# Fitting an antibody to an ArsR/SmtB family transcription factor

A surface rich in serine, glutamine and charged side chains poses a chemical problem: a binder must replace the water it strips from those groups while finding enough nonpolar surface to pack against. Here that surface belonged to an ArsR/SmtB family transcription factor from Roseobacteraceae, and the binder was an antibody Fv. All structures and outcomes below are computed predictions, plausible but untested by experiment.

Target sequence: MSNVDTVFSSLAHPVRRQILERLLDGPNTVNQLGADHDVSPGAISQHLKVLEQAGMIRRTLRGRQHLIELEKRGFQPVVSWVERYATFWNSNFISLGAFINREDSDEP

Starting antibody: VH: QVQLVQSGAEVKKPGASVKVSCKAFGYTFTEYFIHWVRQAPGQGLEWVGWIYIELGLTNYAQKFQGRVTMTRDTSISTAYMELSRLRSDDTAVYYCARPNRDYDNMDIWGQGTMVTVSS VL: DIQMTQSPSSVSASVGDRVTIACRASESVVDILNWYQQRPGKAPQLLIYANSRLQSGVPSRFSGSGSGTDFTLTINSLQPEDFATYYCQQVGISTDTFGGGTKLEIK

A model of the two together, with the target as the first chain:
């Protein structure tokens, strides 16, 4: 499976997206993530296994506890893929805008 | 009705490879992890690794990195563990197990596959 | 990797005795500990999950307690069928880890 496919697939589950959104606010323990969602700690653990192996999160060891945080580089394949379509959309919008402006400038 | 059925016993020489299969019944195979755990004669349980079936993502215990490969074939609901460059201390019973999605506990185990490595 | 220290490695006890088995984890990752019973020649079977919850069909003489890094399994009023080896397992994010096991022998 390509890196792009892996990243997109890891994001396809709503709980995994909710975890990532919570981590935007900073590092969390597994128990904190479980308490913030209507999902058992065991289900959270399994989603974190998927996200970590997909490169979307990382663990930082503080003392004897692990903090979960976003891996910024993990999003790059999705960002790059989306930007290709954003360029396509902007190009089409720019073309429509130029057409509309051309109609206005042709009037005396 | 939920069960995991493993392939039969294997006898191998040092340096060979072995591939153990684990066929799943009675549940949606792609929605679960499969873990592999081994037990040498008279010894304790040793975690080998897991595979997340839907995506084929794997993670292995450091001891097995570079020698183990876990795969699956979703069309026949079967997971595989292949161990290469076998040594006599790889002689063990190899289990596949499925964790519960809500509690991440291994509540379903295969019957085990004895792999014997001898010269 | 997480280290699990399980003690004792073996214990000899009589029917009716109370037996306590301990597990200590080097780290607290998920705070979920499972206990398995393994009878000779059989696959392991889940006994207790999520620190203290009994699996369906497990007799009430078994109990689990603890949190964080220190956990215990207690068997009250030991029965002959409890002759087995017991393993703890801490749920991790990257990897899972089993304790070394405790062999329970009936006197």
């Amino acid at each position: 499976m390509s890196n792009v496919d892996t990243v997109f697939s890891s994001l396809a589950h709503p709980v995994r997206r909710q975890i990532l959104e919570r981590l935007l606010d900073g590092p969390n323990t597994v128990n904190q993530l479980g308490a913030d969602h209507d999902v058992s700690p065991g289900a959270i653990s399994q989603h974190l296994k998927v996200l970590e192996q997909a490169g979307m999160i990382r663990r930082t060891l503080r003392g004897r506890q692990h903090l979960i945080e976003l891996e910024k580089r993990g999003f790059q394949p999705v960002v790059s893929w989306v930007e290709r379509y954003a360029t396509f959309w902007n190009s089409n919008f720019i073309s429509l805008g130029a057409f509309i402006n051309r109609e206005d400038s042709d009037e005396p | 009705q939920v069960q995991l059925v493993q392939s039969g016993a294997e006898v191998k020489k040092p340096g060979a490879s072995v591939k153990v299969s684990c066929k799943a019944f009675g549940y949606t195979f792609t929605e679960y992890f499969i873990h592999w755990v081994r037990q040498a004669p008279g010894q304790g349980l040793e975690w080998v690794g897991w595979i997340y079936i839907e995506l084929g993502l794997t993670n292995y215990a450091q001891k097995f990195q570079g020698r183990v490969t876990m795969t699956r074939d979703t069309s026949i609901s079967t997971a595989y563990m292949e161990l290469s460059r076998l040594r006599s201390d790889d002689t063990a019973v190899y289990y596949c197990a499925r964790p519960n999605r809500d509690y991440d506990n291994m509540d379903i185990w295969g019957q085990g596959t004895m792999v014997t490595v001898s010269s | 990797d997480i280290q699990m220290t399980q003690s004792p490695s073996s214990v000899s006890a009589s029917v009716g005795d109370r037996v306590t088995i301990a597990c200590r984890a080097s780290e607290s990752v998920v705070d979920i500990l499972n206990w398995y019973q393994q009878r000779p020649g059989k696959a392991p079977q889940l006994l207790i999950y999520a620190n203290s919850r009994l699996q369906s069909g497990v007799p009430s003489r078994f109990s689990g307690s603890g949190s964080g890094t220190d956990f215990t399994l207690t068997i009250n009023s030991l029965q002959p069928e409890d002759f087995a080896t017991y393993y703890c397992q801490q749920v991790g994010i990257s990897t899972d880890t089993f304790g070394g096991g405790t062999k329970l022998e009936i006197k």

Antibody residues carry H: for the heavy chain or L: for the light chain, and are numbered sequentially along each chain. Target residues have no prefix. Each round mutated the incumbent, the best design so far, and was judged against it.

## The polar contacts of CDR-H3 and CDR-L3

Round 1 tried H:Asp104Thr, which underperformed the starting design in silico. In CDR-H3, the aspartate had formed a salt bridge with the target's Lys49, hydrogen-bonded to Ser45 and rested against Gly42 and Gln46. The variant could not be placed reliably on the target. Threonine is uncharged and has less reach, so it probably could not satisfy the lysine.

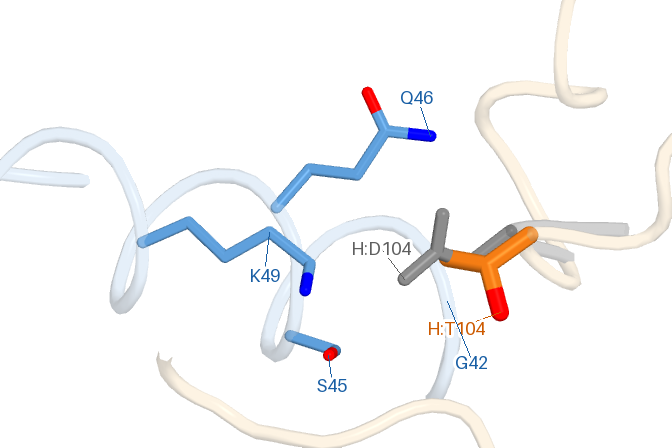
H:Asp104Thr, with the old side chain in gray, the new one in orange, and target residues Gly42, Ser45, Gln46 and Lys49 in blue. Each close-up shows one of several predicted models, with close polar atoms joined by dashes; a bond that most other predictions lack is treated as absent in the text.

In round 2, H:Asp102Glu/L:Ser94Thr left predicted affinity about the same, and the starting design stayed. Glutamate kept the aspartate's hydrogen bonds to Ser40 and Ala43, which involved backbone atoms, and also kept its charge. In CDR-L3, the serine had bonded to Glu52 and Arg59, whereas threonine held only Glu52. Elsewhere, backbone bonds to Gln46 and Lys49 disappeared and L:Ser28 settled against Arg64. These shifts may have been minor or may have offset one another.

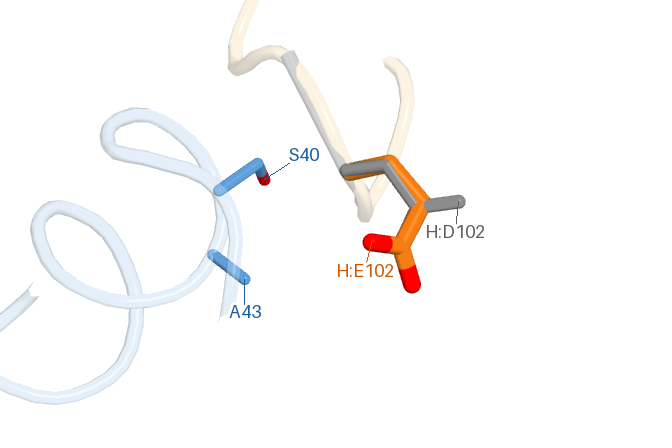
H:Asp102Glu beside the target's Ser40 and Ala43.

## The flanking loops, CDR-H2 and CDR-L1

Round 3 introduced H:Tyr52Val/H:Leu55Thr, and the modelled interaction became far weaker. In CDR-H2, the tyrosine had lain against Val50 and the leucine against Met1 and Ser9. No dependable binding geometry emerged for the variant. Both replacements were smaller and branched close to the backbone, so lost nonpolar packing was a likely cause, though neither could be blamed individually.

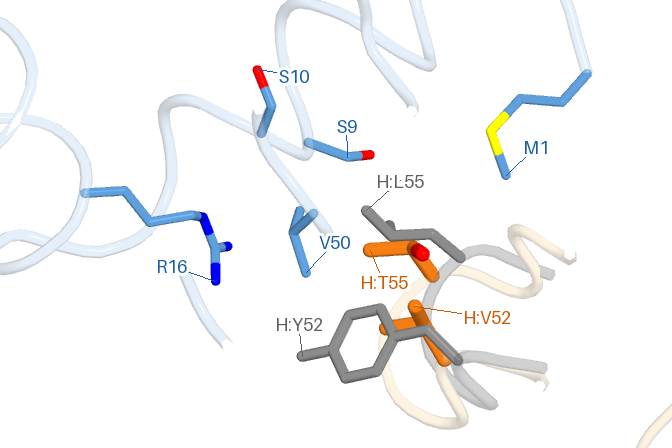
H:Tyr52Val/H:Leu55Thr with the target's Met1, Ser9, Ser10, Arg16 and Val50.

Round 4 tried H:Asn105Ser/L:Val29Thr, which outperformed the incumbent in silico. Neither asparagine nor serine at H:105 made a lasting contact with the target. In CDR-L1, the valine had packed against His66, while threonine only grazed Val30. Backbone bonds from H:Arg101 to Gln46 and from L:Gly92 to Lys49 were lost, as was the packing of H:Asp104 on Gly42. The contacts did not explain the gain. Both mutations were carried forward.

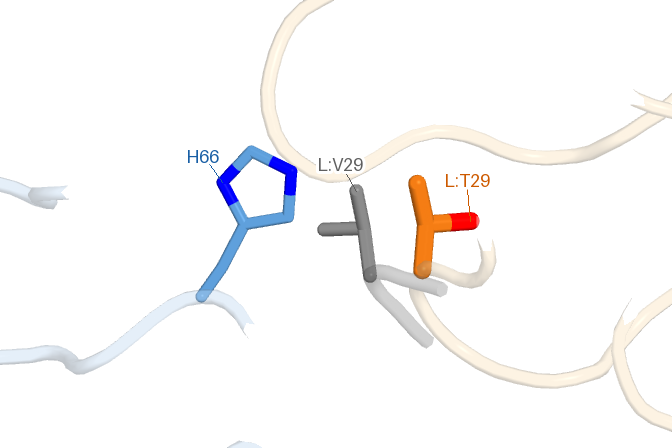
L:Val29Thr with the target's His66.

## CDR-H3 and the loops around it

With H:Arg101Val/L:Ser94Thr in round 5, predicted affinity fell. The arginine had only brushed Gly42, Ala43 and Gln46, and valine gained a backbone hydrogen bond to Gln46. On the light chain, threonine leaned on Glu52 but gave up the serine's bond to Arg59, and L:Gly92 lost a backbone bond to Ser45. Since L:Ser94Thr had been part of a neutral pair in round 2, suspicion fell on the removal of arginine, although the background had changed.

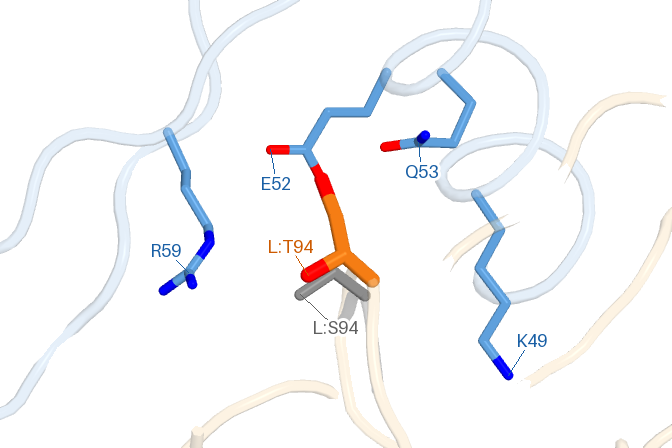
L:Ser94Thr among the target's Lys49, Glu52, Gln53 and Arg59.

Round 6, H:Asp102Leu/L:Ile32Trp, was predicted to weaken binding greatly. The aspartate had made backbone hydrogen bonds with Ser40, Gly42 and Ala43, and the isoleucine had packed against Pro41, so both sat where a target helix began. The variant's placement was too uncertain to read contacts from. The start of a helix exposes amide groups and generally welcomes negative charge, which leucine lacks. Tryptophan may also have been too large for the space beside Pro41.

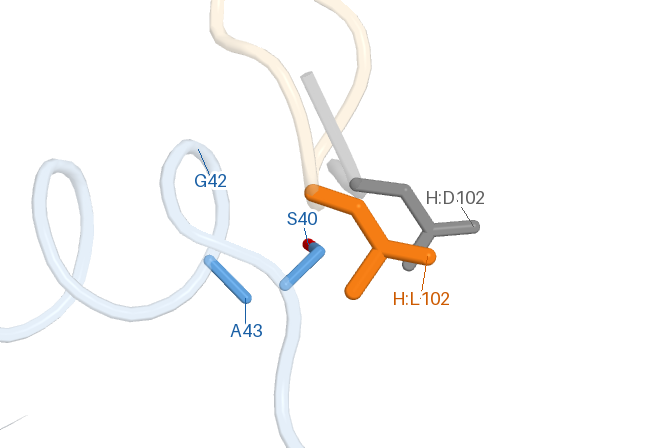
H:Asp102Leu near the target's Ser40, Gly42 and Ala43, with the variant laid onto the earlier design's pose.

In round 7, H:Arg101Ser/H:Asp102Asn underperformed in silico. Serine skimmed the same residues as arginine had, and asparagine preserved the backbone bonds to Ser40, Gly42 and Ala43, so the contacts offered no explanation. Both mutations removed a charge, which may have mattered for the loop's shape or for longer-range electrostatics.

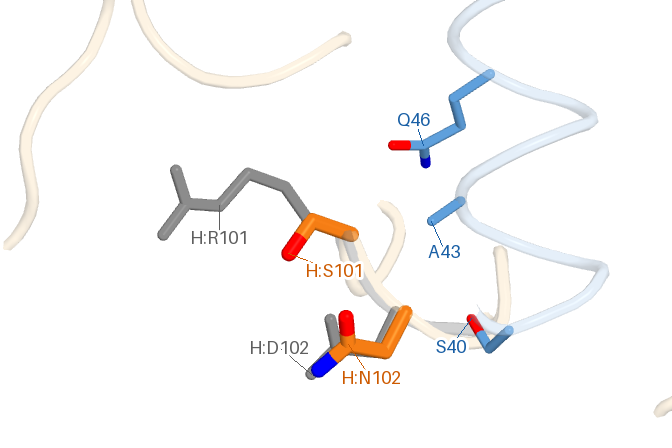
H:Arg101Ser/H:Asp102Asn with the target's Ser40, Ala43 and Gln46.

Round 8 brought H:Leu55Glu/H:Arg101His, and predicted affinity fell sharply. The leucine had rested on Ser9, while the arginine had made only glancing contact around Gly42, Ala43 and Gln46. No trustworthy complex was obtained for the variant. Putting a carboxylate where leucine had packed may have carried a desolvation cost, but the histidine could also have contributed.

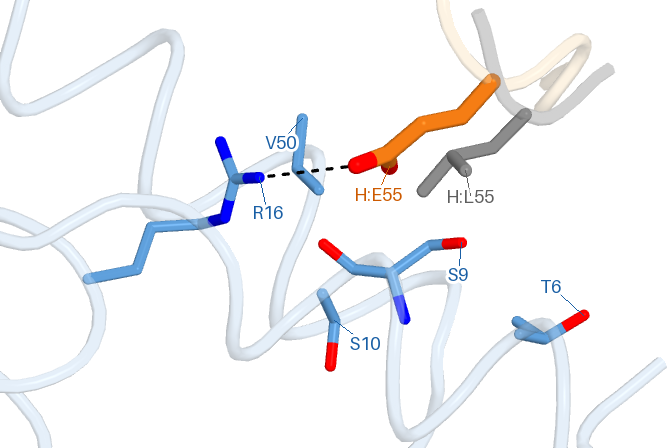
H:Leu55Glu with the target's Thr6, Ser9, Ser10, Arg16 and Val50.

H:Asp102Leu/H:Asp104Gln, in round 9, was expected to hurt badly. In the incumbent, H:Asp102 met Ser40, Gly42 and Ala43, while H:Asp104 bonded to Gln46 and paired with Lys49. The variant had no well-defined position on the target. Glutamine can form hydrogen bonds but no salt bridge, and leucine's side chain can form neither. Together with round 1, this suggested that the helix preferred an acidic partner loop.

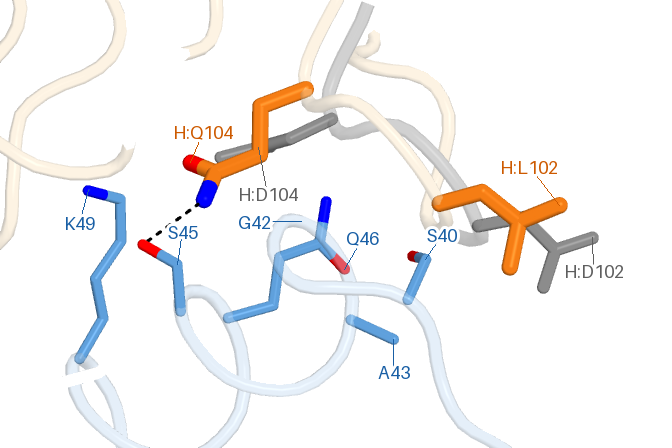
H:Asp102Leu/H:Asp104Gln with the target's Ser40, Gly42, Ala43, Ser45, Gln46 and Lys49.

## The edges of the site, near Arg64 and Ser9

Round 10 introduced H:Tyr103Phe/L:Thr29Glu, and the modelled interaction became stronger. The tyrosine had lightly touched Ser40 and Gly42, and phenylalanine, lacking the hydroxyl, grazed only Gly42. Where threonine had scarcely reached Val30, glutamate packed against Arg64 in a target loop and formed a backbone-to-backbone hydrogen bond with it.

Nearby, L:Ser28 replaced L:Glu27 as the hydrogen-bond partner of His66. H:Leu57 moved from Ala54 to Val50, and Gly42 lost its bond to H:Asp102 but regained packing with H:Asp104. An acidic side chain plausibly suited the neighborhood of Arg64, although no salt bridge was seen and neither mutation was tested alone. Both entered the incumbent.

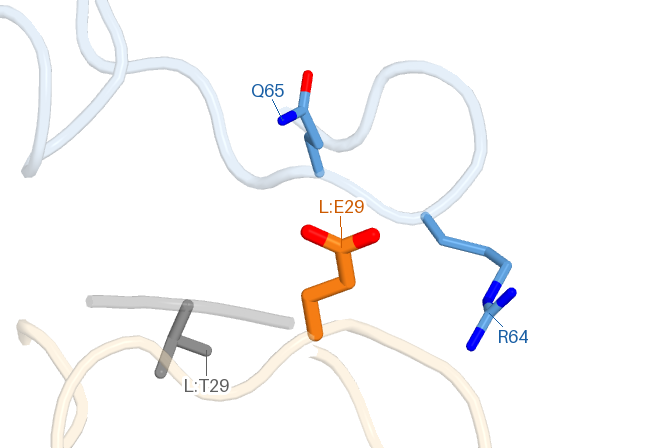
L:Thr29Glu by the target's Arg64 and Gln65, with the old binder laid onto the new pose.

In round 11, H:Leu55Asn/H:Asp102Tyr underperformed in silico by a wide margin. Asparagine exchanged the leucine's packing on Ser9 for a hydrogen bond, and H:Leu57 came away from Val50. Tyrosine kept the backbone bonds to Ser40 and Ala43 but lacked the aspartate's charge. Lost packing, lost charge or both could have been responsible. A new hydrogen bond often repays little, because its partners were already bonded to water.

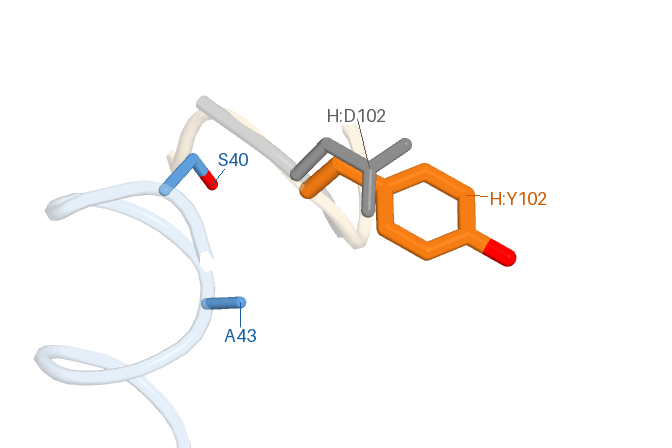
H:Asp102Tyr beside the target's Ser40 and Ala43.

## CDR-H3 opposite Gln46

With H:Asn100Asp in round 12, predicted affinity rose. Old and new residues made the same backbone hydrogen bond to Gln46. At Lys49, a salt bridge with L:Asp96, also seen in the starting design, returned, while an intermittent backbone bond from L:Gly92 dropped out. The gain belonged to this mutation alone, but its mechanism was probably indirect: a negative charge added with almost no change in shape may have complemented the helix bearing Lys49 or steadied the loop. The mutation was kept.

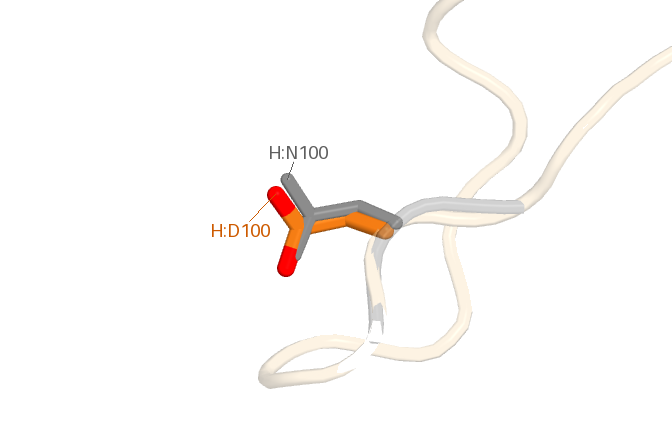
H:Asn100Asp, with no target residue close enough to be drawn.

Round 13, H:Arg101His/L:Ile32Val, was predicted to weaken binding substantially. Histidine kept the arginine's faint contacts with Gly42, Ala43 and Gln46, and valine sat against Pro41 as isoleucine had. Valine may have covered the proline less fully, but the contacts did not account for so large a drop.

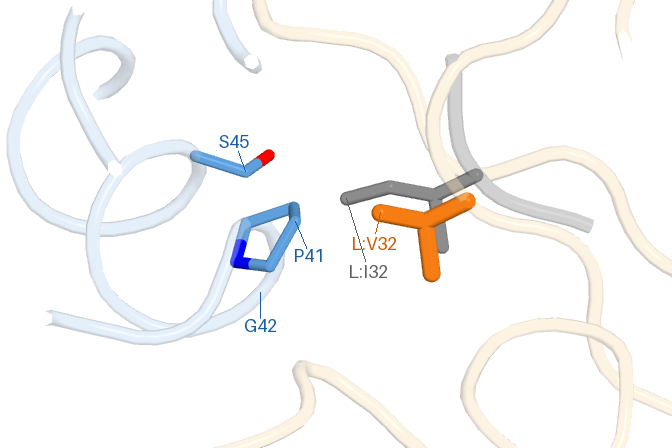
L:Ile32Val with the target's Pro41, Gly42 and Ser45.

Round 14 tried H:Arg101Asn alone, and the modelled interaction became weaker. Asparagine, like arginine, only skirted Gly42, Ala43 and Gln46. This isolated a cost that the pairs containing valine, serine or histidine here had only suggested. Arginine perhaps supported the conformation or charge balance of an otherwise acidic loop, a role that target contacts would not reveal.

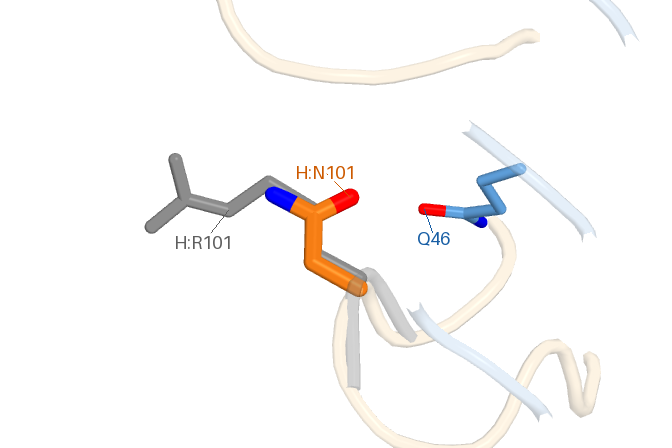
H:Arg101Asn near the target's Gln46.

In round 15, H:Pro99Ser made predicted affinity fall steeply. The proline had hardly met Gln46, whereas serine hydrogen-bonded to it, but H:Phe33 in CDR-H1 lost its packing against Val50. Proline restricts the backbone, so its removal may have loosened the base of CDR-H3 and disturbed neighboring side chains, costing more than the new bond returned.

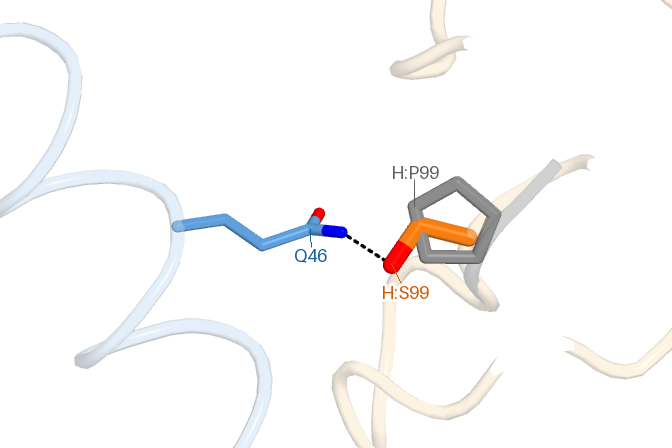
H:Pro99Ser near the target's Gln46.

## The packing around Leu48 and Lys49

H:Trp50Asn/L:Ile93Trp, in round 16, was expected to hurt severely. The heavy-chain tryptophan had lain against Lys49 and Gln53, and the light-chain isoleucine had nestled among Leu48, Glu52, Arg59 and Ile68. The variant could not be positioned with confidence. Asparagine probably removed a broad packing surface, while the new tryptophan may have crowded the space between helix and strands. The two effects could not be separated.

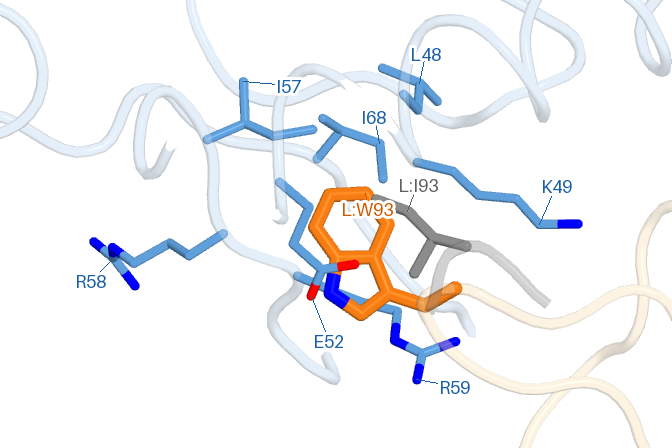
L:Ile93Trp among the target's Leu48, Lys49, Glu52, Arg59 and Ile68, with the variant laid onto the earlier design's pose.

## The whole interface

The best design was the incumbent from round 12, which far outperformed the starting antibody in silico. It carried H:Asn100Asp/H:Tyr103Phe/H:Asn105Ser/L:Val29Glu, the last reached by way of threonine.

Final antibody: VH: QVQLVQSGAEVKKPGASVKVSCKAFGYTFTEYFIHWVRQAPGQGLEWVGWIYIELGLTNYAQKFQGRVTMTRDTSISTAYMELSRLRSDDTAVYYCARPDRDFDSMDIWGQGTMVTVSS VL: DIQMTQSPSSVSASVGDRVTIACRASESEVDILNWYQQRPGKAPQLLIYANSRLQSGVPSRFSGSGSGTDFTLTINSLQPEDFATYYCQQVGISTDTFGGGTKLEIK

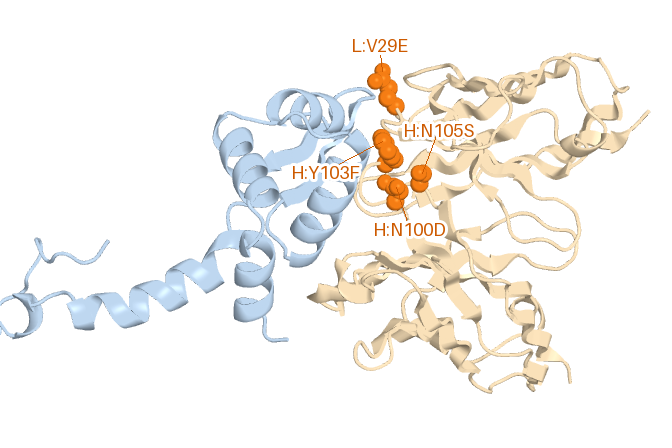
The final complex, with the target in pale blue, the antibody in pale orange and the side chains that differ from the start as orange spheres.

Along the target helix from Pro41 to Gln53, the predictions favored acidic partners: H:Asp104 and L:Asp96 at Lys49, H:Asp100 near Gln46, and aspartate or glutamate at H:102, though that position was only ever changed in pairs. They also favored keeping H:Pro99 and H:Arg101, despite their slight contact with the target.

Around this polar center, the best model used aromatic and aliphatic packing: H:Phe33, H:Tyr52 and H:Leu57 on Val50, H:Trp50 on Lys49 and Gln53, H:Leu55 on Ser9, L:Ile32 on Pro41, and L:Ile93 by Leu48 and Ile68. Small hydroxyl side chains at L:Ser28 and L:Ser94 bonded to His66 and Arg59, respectively. L:Glu29 beside Arg64, H:Phe103 and H:Ser105 were each favored as part of a pair.

The predictions argued against neutralizing the CDR-H3 acids and, on the evidence of paired mutations, against making the CDR-H2 packing residues smaller or polar, or resizing those light-chain isoleucines. Variants that gained a hydrogen bond while giving up packing on Val50 were strongly disfavored.